Side-chain edits in a minibinder against human COMM domain-containing protein 3

The binder covers a surface of human COMM domain-containing protein 3 where beta strands lie beside a long helix. The strands offer aromatic and aliphatic side chains and exposed backbone, while the helix mixes hydrophobic residues with polar and charged ones. Every structure and outcome here is computed, with no assay behind it.

Target sequence: MELSESVQKGFQMLADPRSFDSNAFTLLLRAAFQSLLDAQADEAVLDHPDLKHIDPVVLKHCHAAAATYILEAGKHRADKSTLSTYLEDCKFDRERIELFCTEYQNNKNSLEILLGSIGRSLPHITDVSWRLEYQIKTNQLHRMYRPAYLVTLSVQNTDSPSYPEISFSCSMEQLQDLVGKLKDASKSLERATQL

Starting binder, 93 residues: SKKLLKKLKKKLKKLKKKYGNEDSIHKLIYDLYELIYNLFEKSDVSEKYEEQLDNYMDELIENDMSEDEAMDLLMKLLLLYLDVVLEIIEANS

Folding the sequences together gives this model.
């Protein structure tokens, strides 16, 4: 994850208790998340009385730095360890590190939705596996077995260190339908790429 | 390559004769091979994918596959299809 000198400088100021007391830090951090996630957000997110003692140039710089870092961290699906390491390098105390990580985790789902709407690198399916699976219906005196294929896809985003797995169960008939849908998708692809 | 596409087309004709009228996993393998071949014919994709398909075709033509082996091959073909589609999309974005 590559971060500009402007972002690093902003985080150095956010780490300094003389620049941001604990309450101001908390307000700024939440304002950064609000600015990213609330379509109605504007400059008023920084109009809190407890932020008025901070130089407006410093306040805007740190707000932009926090928002930029949060977006880059979300884009790279940074975990708590990655966040903690970067913040320690910026000289954040333990309390500020924990607050940042907590706010990031609390807003992680909303960030993923936002980042999906901006456009991201296409995921790559790196492996496919299968096994037989039996579905058991437990609402009857007799067990009913419905054999199916459990297909598991290993997915890699080139911008992420994680390899999530996607699993789905399908019968032979559902595999036939899938191949039929792939025929339809191929025709759509040909139309979209016919030059 | 033009030579490799001609080889693949020849193998597809053999598969159609053998499996084209079945209601089986082997028919699905044939259908997916055909989809991938048609993408190669209509798109400028890396030759490595043509070589992968050629290798998988040899397995199917030369062997009487068990259902487990056929399912393994179908999954490999699904992965190959997705890789080829992704390359076409990225090349046209």
């Amino acid at each position: 994850m590559e971060l500009s000198e402007s972002v690093q400088k902003g985080f150095q100021m956010l780490a300094d208790p003389r620049s941001f007391d604990s309450n101001a830090f908390t307000l700024l951090l939440r304002a950064a998340f609000q600015s990213l996630l609330d379509a109605q957000a504007d400059e008023a997110v920084l109009d809190h009385p407890d932020l008025k003692h901070i130089d407006p140039v410093v306040l805007k710089h740190c707000h932009a730095a926090a928002a930029t870092y949060i977006l880059e961290a979300g884009k790279h699906r940074a975990d708590k360890s990655t966040l903690s390491t970067y913040l320690e390098d910026c000289k954040f105390d333990r309390e500020r590190i924990e607050l940042f990580c907590t706010e990031y985790q609390n807003n992680k789902n909303s960030l993923e939705i936002l980042l999906g709407s901006i456009g991201r690198s296409l995921p790559h399916i790196t492996d496919v596996s299968w096994r037989l699976e039996y579905q058991i219906k437990t609402n009857q005196l007799h067990r009913m077995y419905r054999p199916a294929y459990l297909v598991t896809l290993s997915v890699q985003n080139t911008d992420s260190p994680s390899y999530p797995e996607i699993s789905f169960s399908c019968s032979m008939e559902q595999l036939q339908d899938l191949v039929g849908k792939l025929k339809d998708a191929s025709k759509s692809l040909e139309r979209a790429t016919q030059l | 390559s033009k030579k490799l596409l001609k080889k693949l087309k020849k193998k597809l004709k053999k598969l159609k004769k053998k499996y084209g009228n079945e209601d089986s996993i082997h028919k699905l393998i044939y259908d997916l091979y055909e989809l991938i071949y048609n993408l190669f014919e209509k798109s400028d994709v890396s030759e490595k994918y043509e070589e992968q398909l050629d290798n998988y075709m040899d397995e199917l033509i030369e062997n009487d596959m068990s259902e487990d082996e056929a399912m393994d091959l179908l999954m490999k073909l699904l992965l190959l299809y997705l890789d080829v589609v992704l390359e076409i999309i990225e090349a046209n974005s």

The binder's helix 2 runs along the target helix, and its helix 4 meets both that helix and the strands. Each candidate is made from, and compared with, the parent sequence, meaning the best design so far.

1. S43H/L86Y changes a loop serine with no lasting target contact and a helix 4 leucine that touches target L122 and H124. Swap in this pair and the binder ends up stronger in the prediction, so it becomes the parent sequence. Y86 rests against target H124, while H43 grazes target T193. An aromatic ring may suit the target histidine, but neither edit is tested alone.

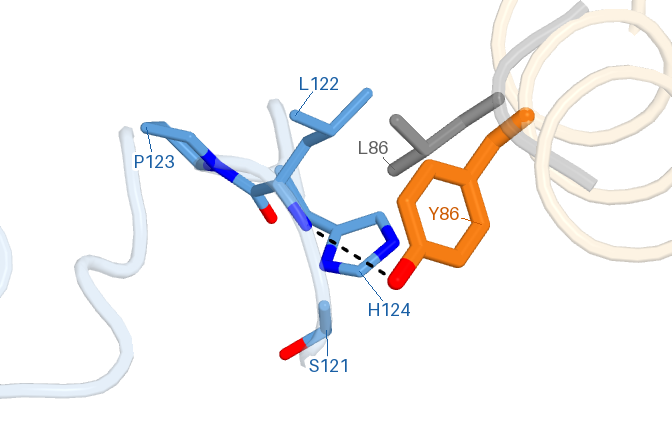
L86Y beside target L122, P123 and H124, with the old side chain gray, the new one orange and target residues blue. In every panel, a dashed line is a polar contact in that particular model; the text counts only contacts that most of the models share.

2. M75I replaces a helix 4 methionine lying across target V128, W130 and V151. With this edit, predicted binding ranks far below that of the parent sequence. The candidate cannot be placed reliably, so there are no new contacts to read. Possibly the shorter, beta-branched isoleucine cannot reach across the strands.

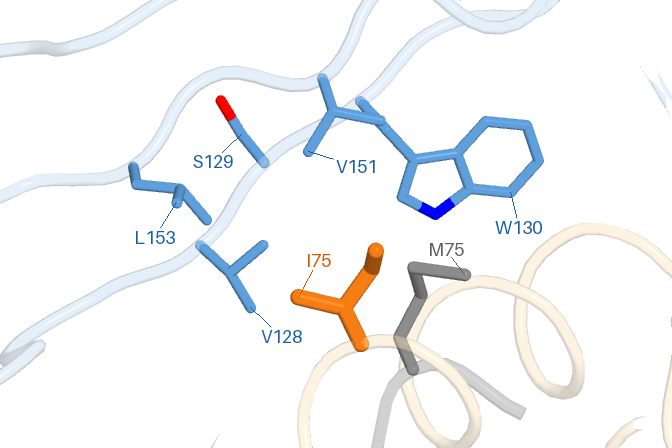
M75I with target V128, W130 and V151.

3. L82Y/Y86S alters two helix 4 residues that contact target I125 and H124, respectively. Predicted binding, given these edits, probably drops. Y82 keeps the contact with target I125 and hydrogen bonds to the backbone of target P123, but S86 only brushes target L122. Losing the ring at 86 may outweigh the new bond, or tyrosine may fit poorly at 82.

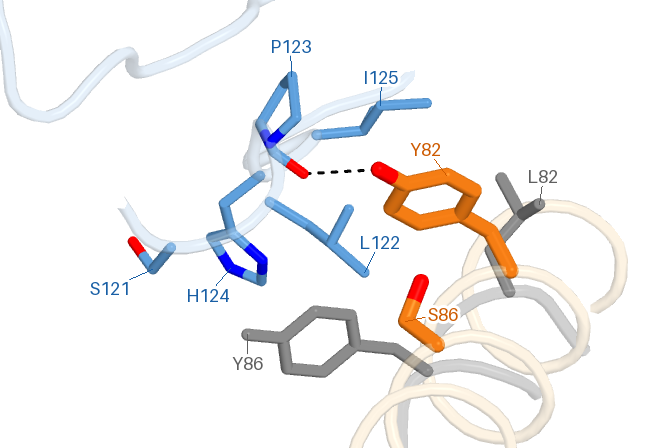
L82Y/Y86S along target residues S121 to I125.

4. M71Y/N92Y puts tyrosines near opposite ends of helix 4, where M71 nestles among target W130, Y149 and L175 and N92 meets target T193. Swap them in and the binder is expected to end up far weaker. No dependable bound arrangement emerges. Crowding at the more enclosed position 71 is plausible, though the two effects cannot be separated.

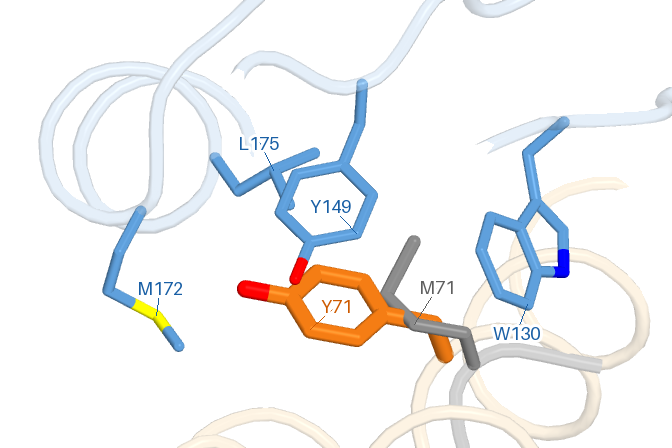
M71Y among target W130, Y149, M172 and L175.

5. M71I/M75L replaces the two methionines that flank target W130 and between them reach target V128, Y149, V151 and L175. With this pair, the candidate ranks far below the parent sequence in modelled binding. Its position on the target is uncertain. Both replacements are hydrophobic, which suggests that shape and reach matter here too.

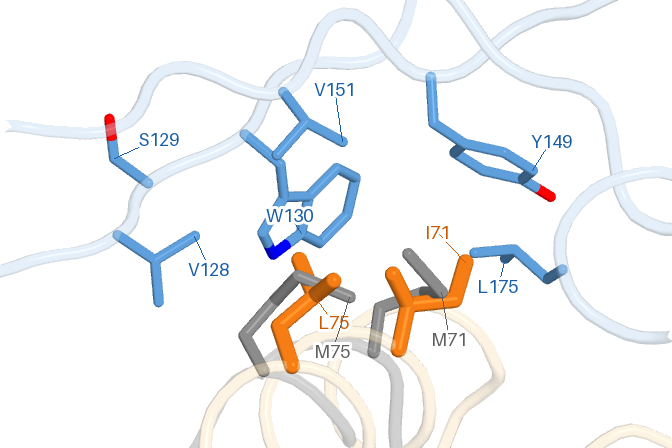
M71I/M75L with target V128, W130, Y149, V151 and L175.

6. L82Q puts an amide in place of the helix 4 leucine touching target I125. Computed binding, given this edit, rises slightly, and the candidate becomes the parent sequence. Q82 still touches target I125 and now hydrogen bonds to its backbone, while binder Y86 gains a bond to the backbone of target P123. Satisfying exposed backbone likely helps, perhaps partly offset by contacts lost at binder M75 and L79.

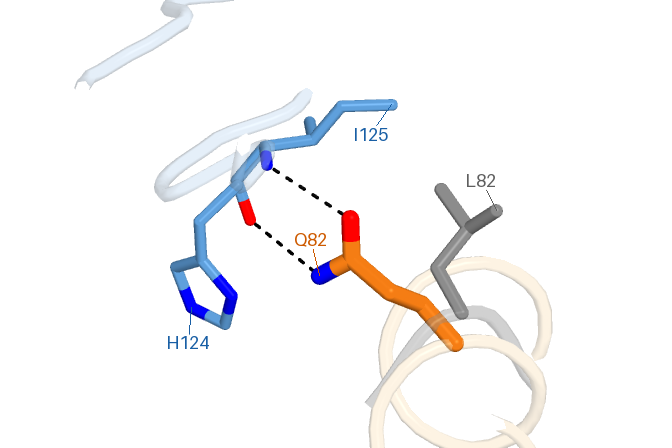
L82Q next to target H124 and I125.

7. H43S/L79S restores serine at the loop position touching target T193 and shortens a helix 4 leucine lying against target I125 and V128. Swap in both and predicted binding ends up much weaker. The complex is too uncertain to show contacts. Lost hydrophobic cover over the strand is a reasonable explanation, though the loop edit may contribute.

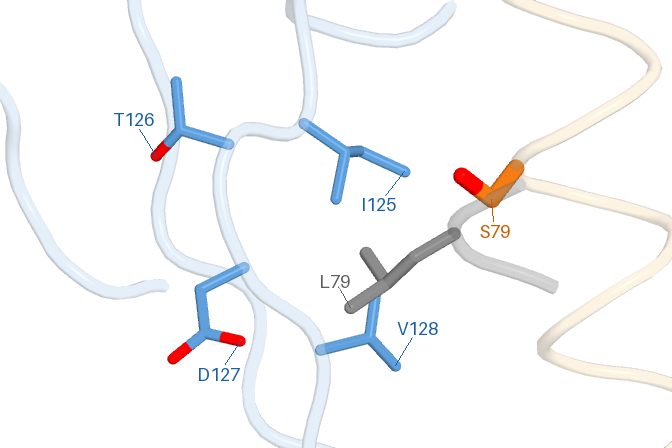
L79S over target I125, T126, D127 and V128.

8. M75W/Y86E changes the methionine now touching target V128 and the tyrosine that meets target P123 and H124. With these edits, predicted binding ranks alongside that of the parent sequence, which stays. W75 spreads over target V128, W130, V151 and L175, and E86 hydrogen bonds to target H124 instead of the P123 backbone. Position 75 seems to have room for a large ring, although a gain at one site could mask a loss at the other.

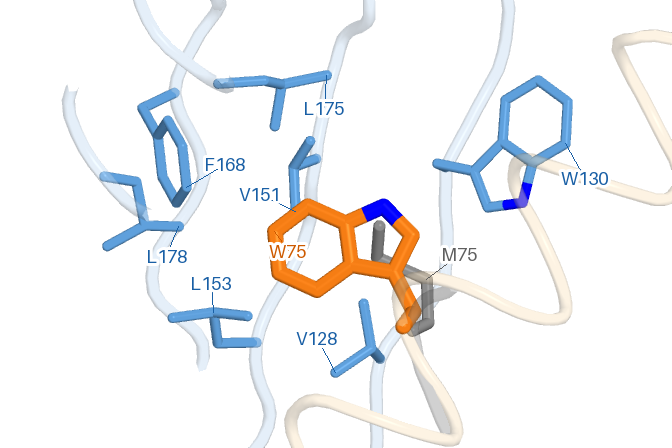
M75W amid target V128, W130, V151 and L175.

9. I88T makes a residue late in helix 4, in contact with target L189, smaller and more polar. Modelled binding stays level, and the edit is not kept. T88 still reaches target L189, so a modest side chain appears sufficient.

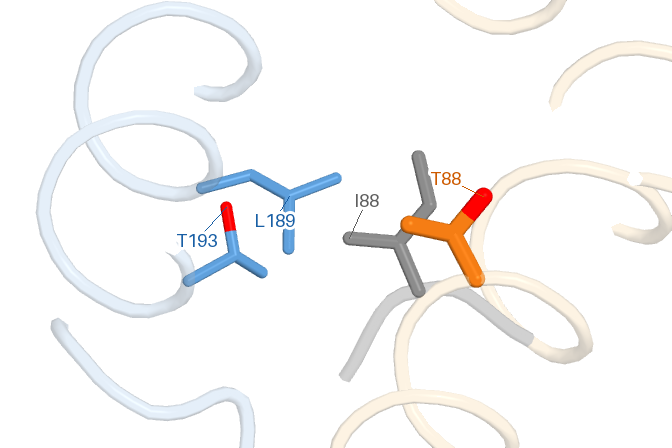
I88T near target L189 and T193.

10. M71L is a single edit to the methionine among target W130, Y149 and L175. Swap it in and the binder is predicted to end up far weaker. L71 retains both aromatic neighbors but loses target L175, and farther off, binder H43 and V85 lose their contacts with the target helix. The longer, flexible methionine probably bridges strands and helix in a way leucine cannot.

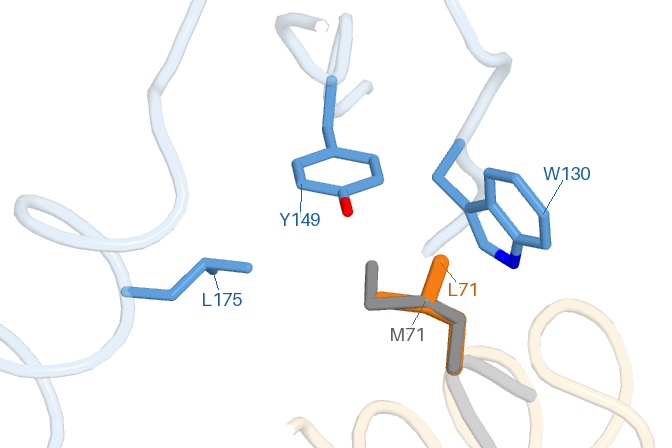
M71L with target W130, Y149 and L175.

11. I88F/N92K edits the end of helix 4, where the old residues touch target L189 and T193, respectively. With this pair, the candidate ties the parent sequence in computed binding and is not carried forward. F88 spans both target residues and K92 stays on target T193, but binder H43 and V85 lose contact with that same patch. The added bulk may simply redistribute contact.

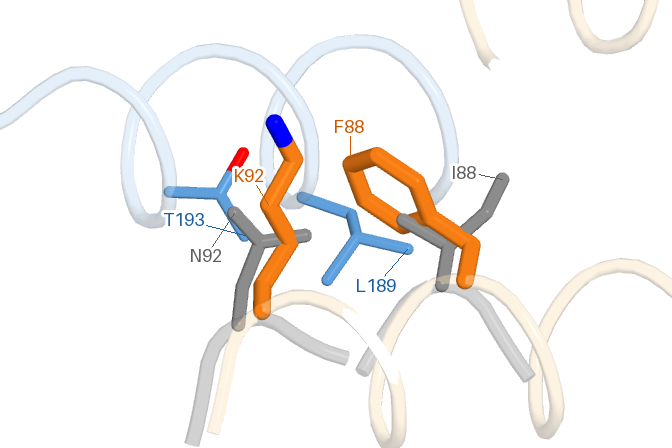
I88F/N92K facing target L189 and T193.

12. Y33M/L35I edits helix 2, where Y33 has no consistent target partner and L35 leans on target L182 and K183. Predicted binding rises, making this the parent sequence. M33 remains off the interface, and I35 touches only target K183. Binder L39 now meets target S186, while binder Y81 loses its hydrogen bond to that serine. These contacts do not clearly explain the gain, and neither edit can take the credit alone.

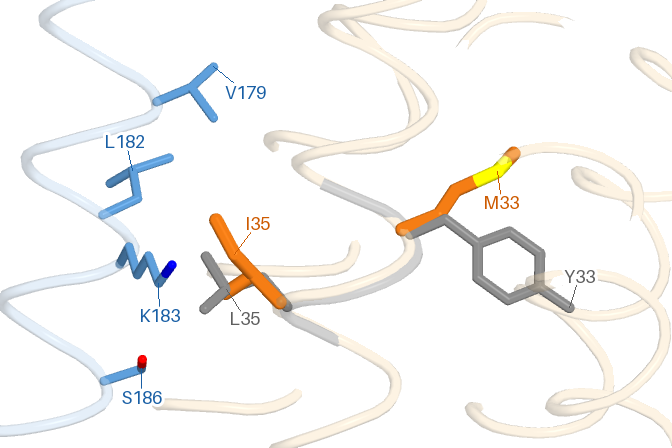
Y33M/L35I with target V179, L182, K183 and S186.

13. S24D adds a negative charge at a loop position that skims target M172. Swap it in and the binder is expected to bind much like the parent sequence, which is retained. D24 finds no steady partner, binder D23 loses its hydrogen bond to target Q176, and binder L28 picks up target V179. The position is probably too peripheral to matter much.

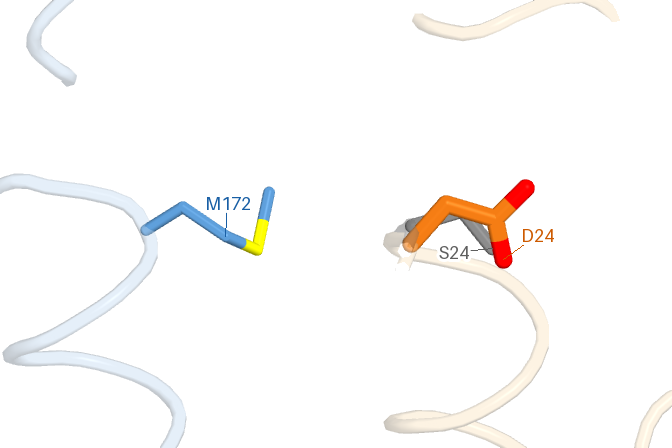
S24D near target M172.

14. M71Y/L79Y replaces the methionine among target W130, Y149 and L175 and the leucine over target I125, D127 and V128. With these edits, modelled binding ranks below that of the parent sequence. Y71 keeps the aromatic contacts but trades target L175 for V151. Y79 touches only target V128, hydrogen bonding to its backbone. As with M71L, the broken bridge to the target helix may be costly, though the narrower contact at 79 could also count.

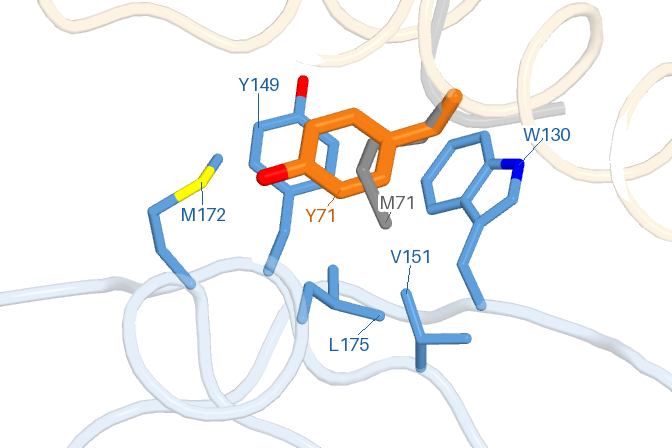
M71Y with target W130, Y149, V151 and L175.

15. H43I makes the loop residue beside target T193 aliphatic. Computed binding, given this edit, stays about level, so histidine remains. I43 reaches target E190, T193 and L195, but binder K42 loses its salt bridge to target E190 and binder N92 leaves target T193. The gains and losses may cancel.

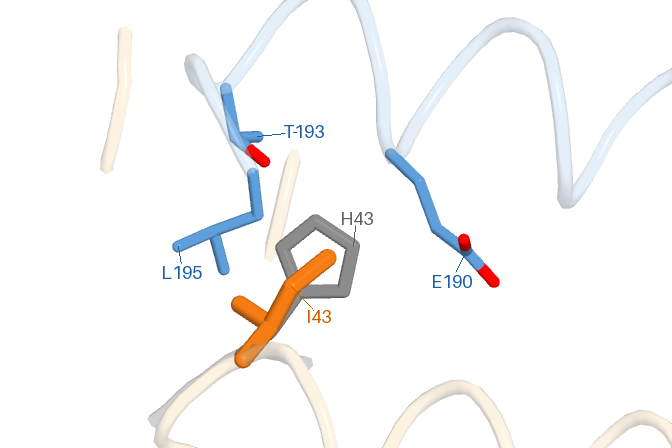
H43I near target E190, T193 and L195, with the old binder laid onto the new pose.

16. N92H changes the helix 4 asparagine resting on target T193. Swap it in and predicted binding ends up about where the parent sequence has it, so the edit is not kept. H92 makes the same contact, suggesting that the ring adds little.

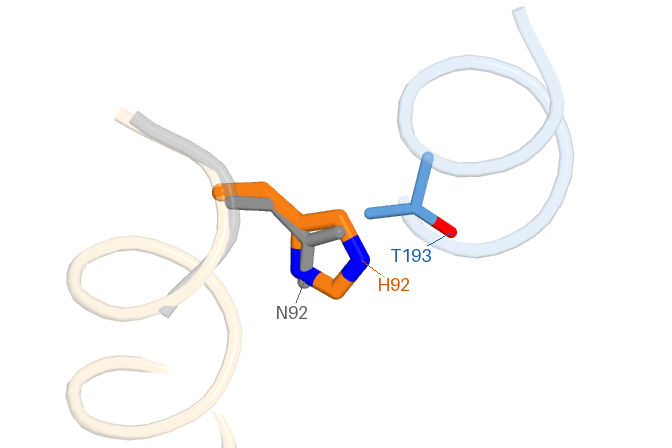
N92H beside target T193.

The best design is candidate 12, which carries Y33M/L35I/S43H/L82Q/L86Y relative to the start. Its predicted binding is far better than the starting binder's, and its interface is modelled with moderate confidence.

Final sequence: SKKLLKKLKKKLKKLKKKYGNEDSIHKLIYDLMEIIYNLFEKHDVSEKYEEQLDNYMDELIENDMSEDEAMDLLMKLLLLYQDVVYEIIEANS

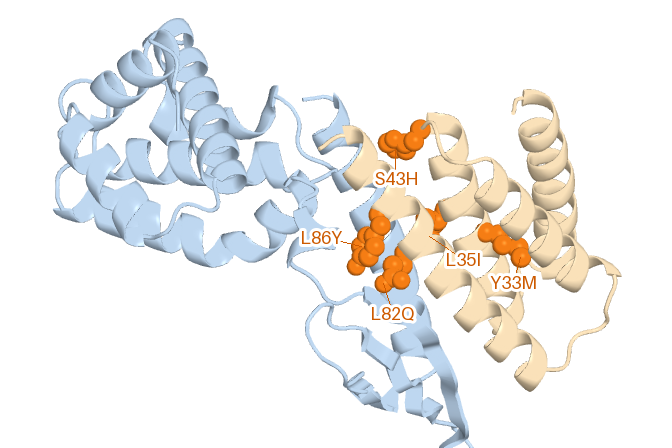
The whole final complex, with the target pale blue, the binder pale orange and side chains that differ from the start as orange spheres.

The predictions favor a hydrophobic center on binder helix 4. Position 71 does best as methionine, linking target W130 and Y149 to L175. Position 75 seems to need reach toward target V128: methionine serves, and tryptophan is tolerated alongside Y86E. Leucine is favored at 79, although its alternatives appear only in paired edits.

Beside that center, the predictions favor binder Q82 and Y86, which combine side-chain contact with hydrogen bonds to the backbone of target I125 and P123. Binder M33 and I35 are favored as a pair. Binder positions 24, 43, 88 and 92 accept some variation without predicted gain. The things to avoid are branched or aromatic replacements at 71, isoleucine at 75 and, less certainly, shrinking 79 or 86 to serine.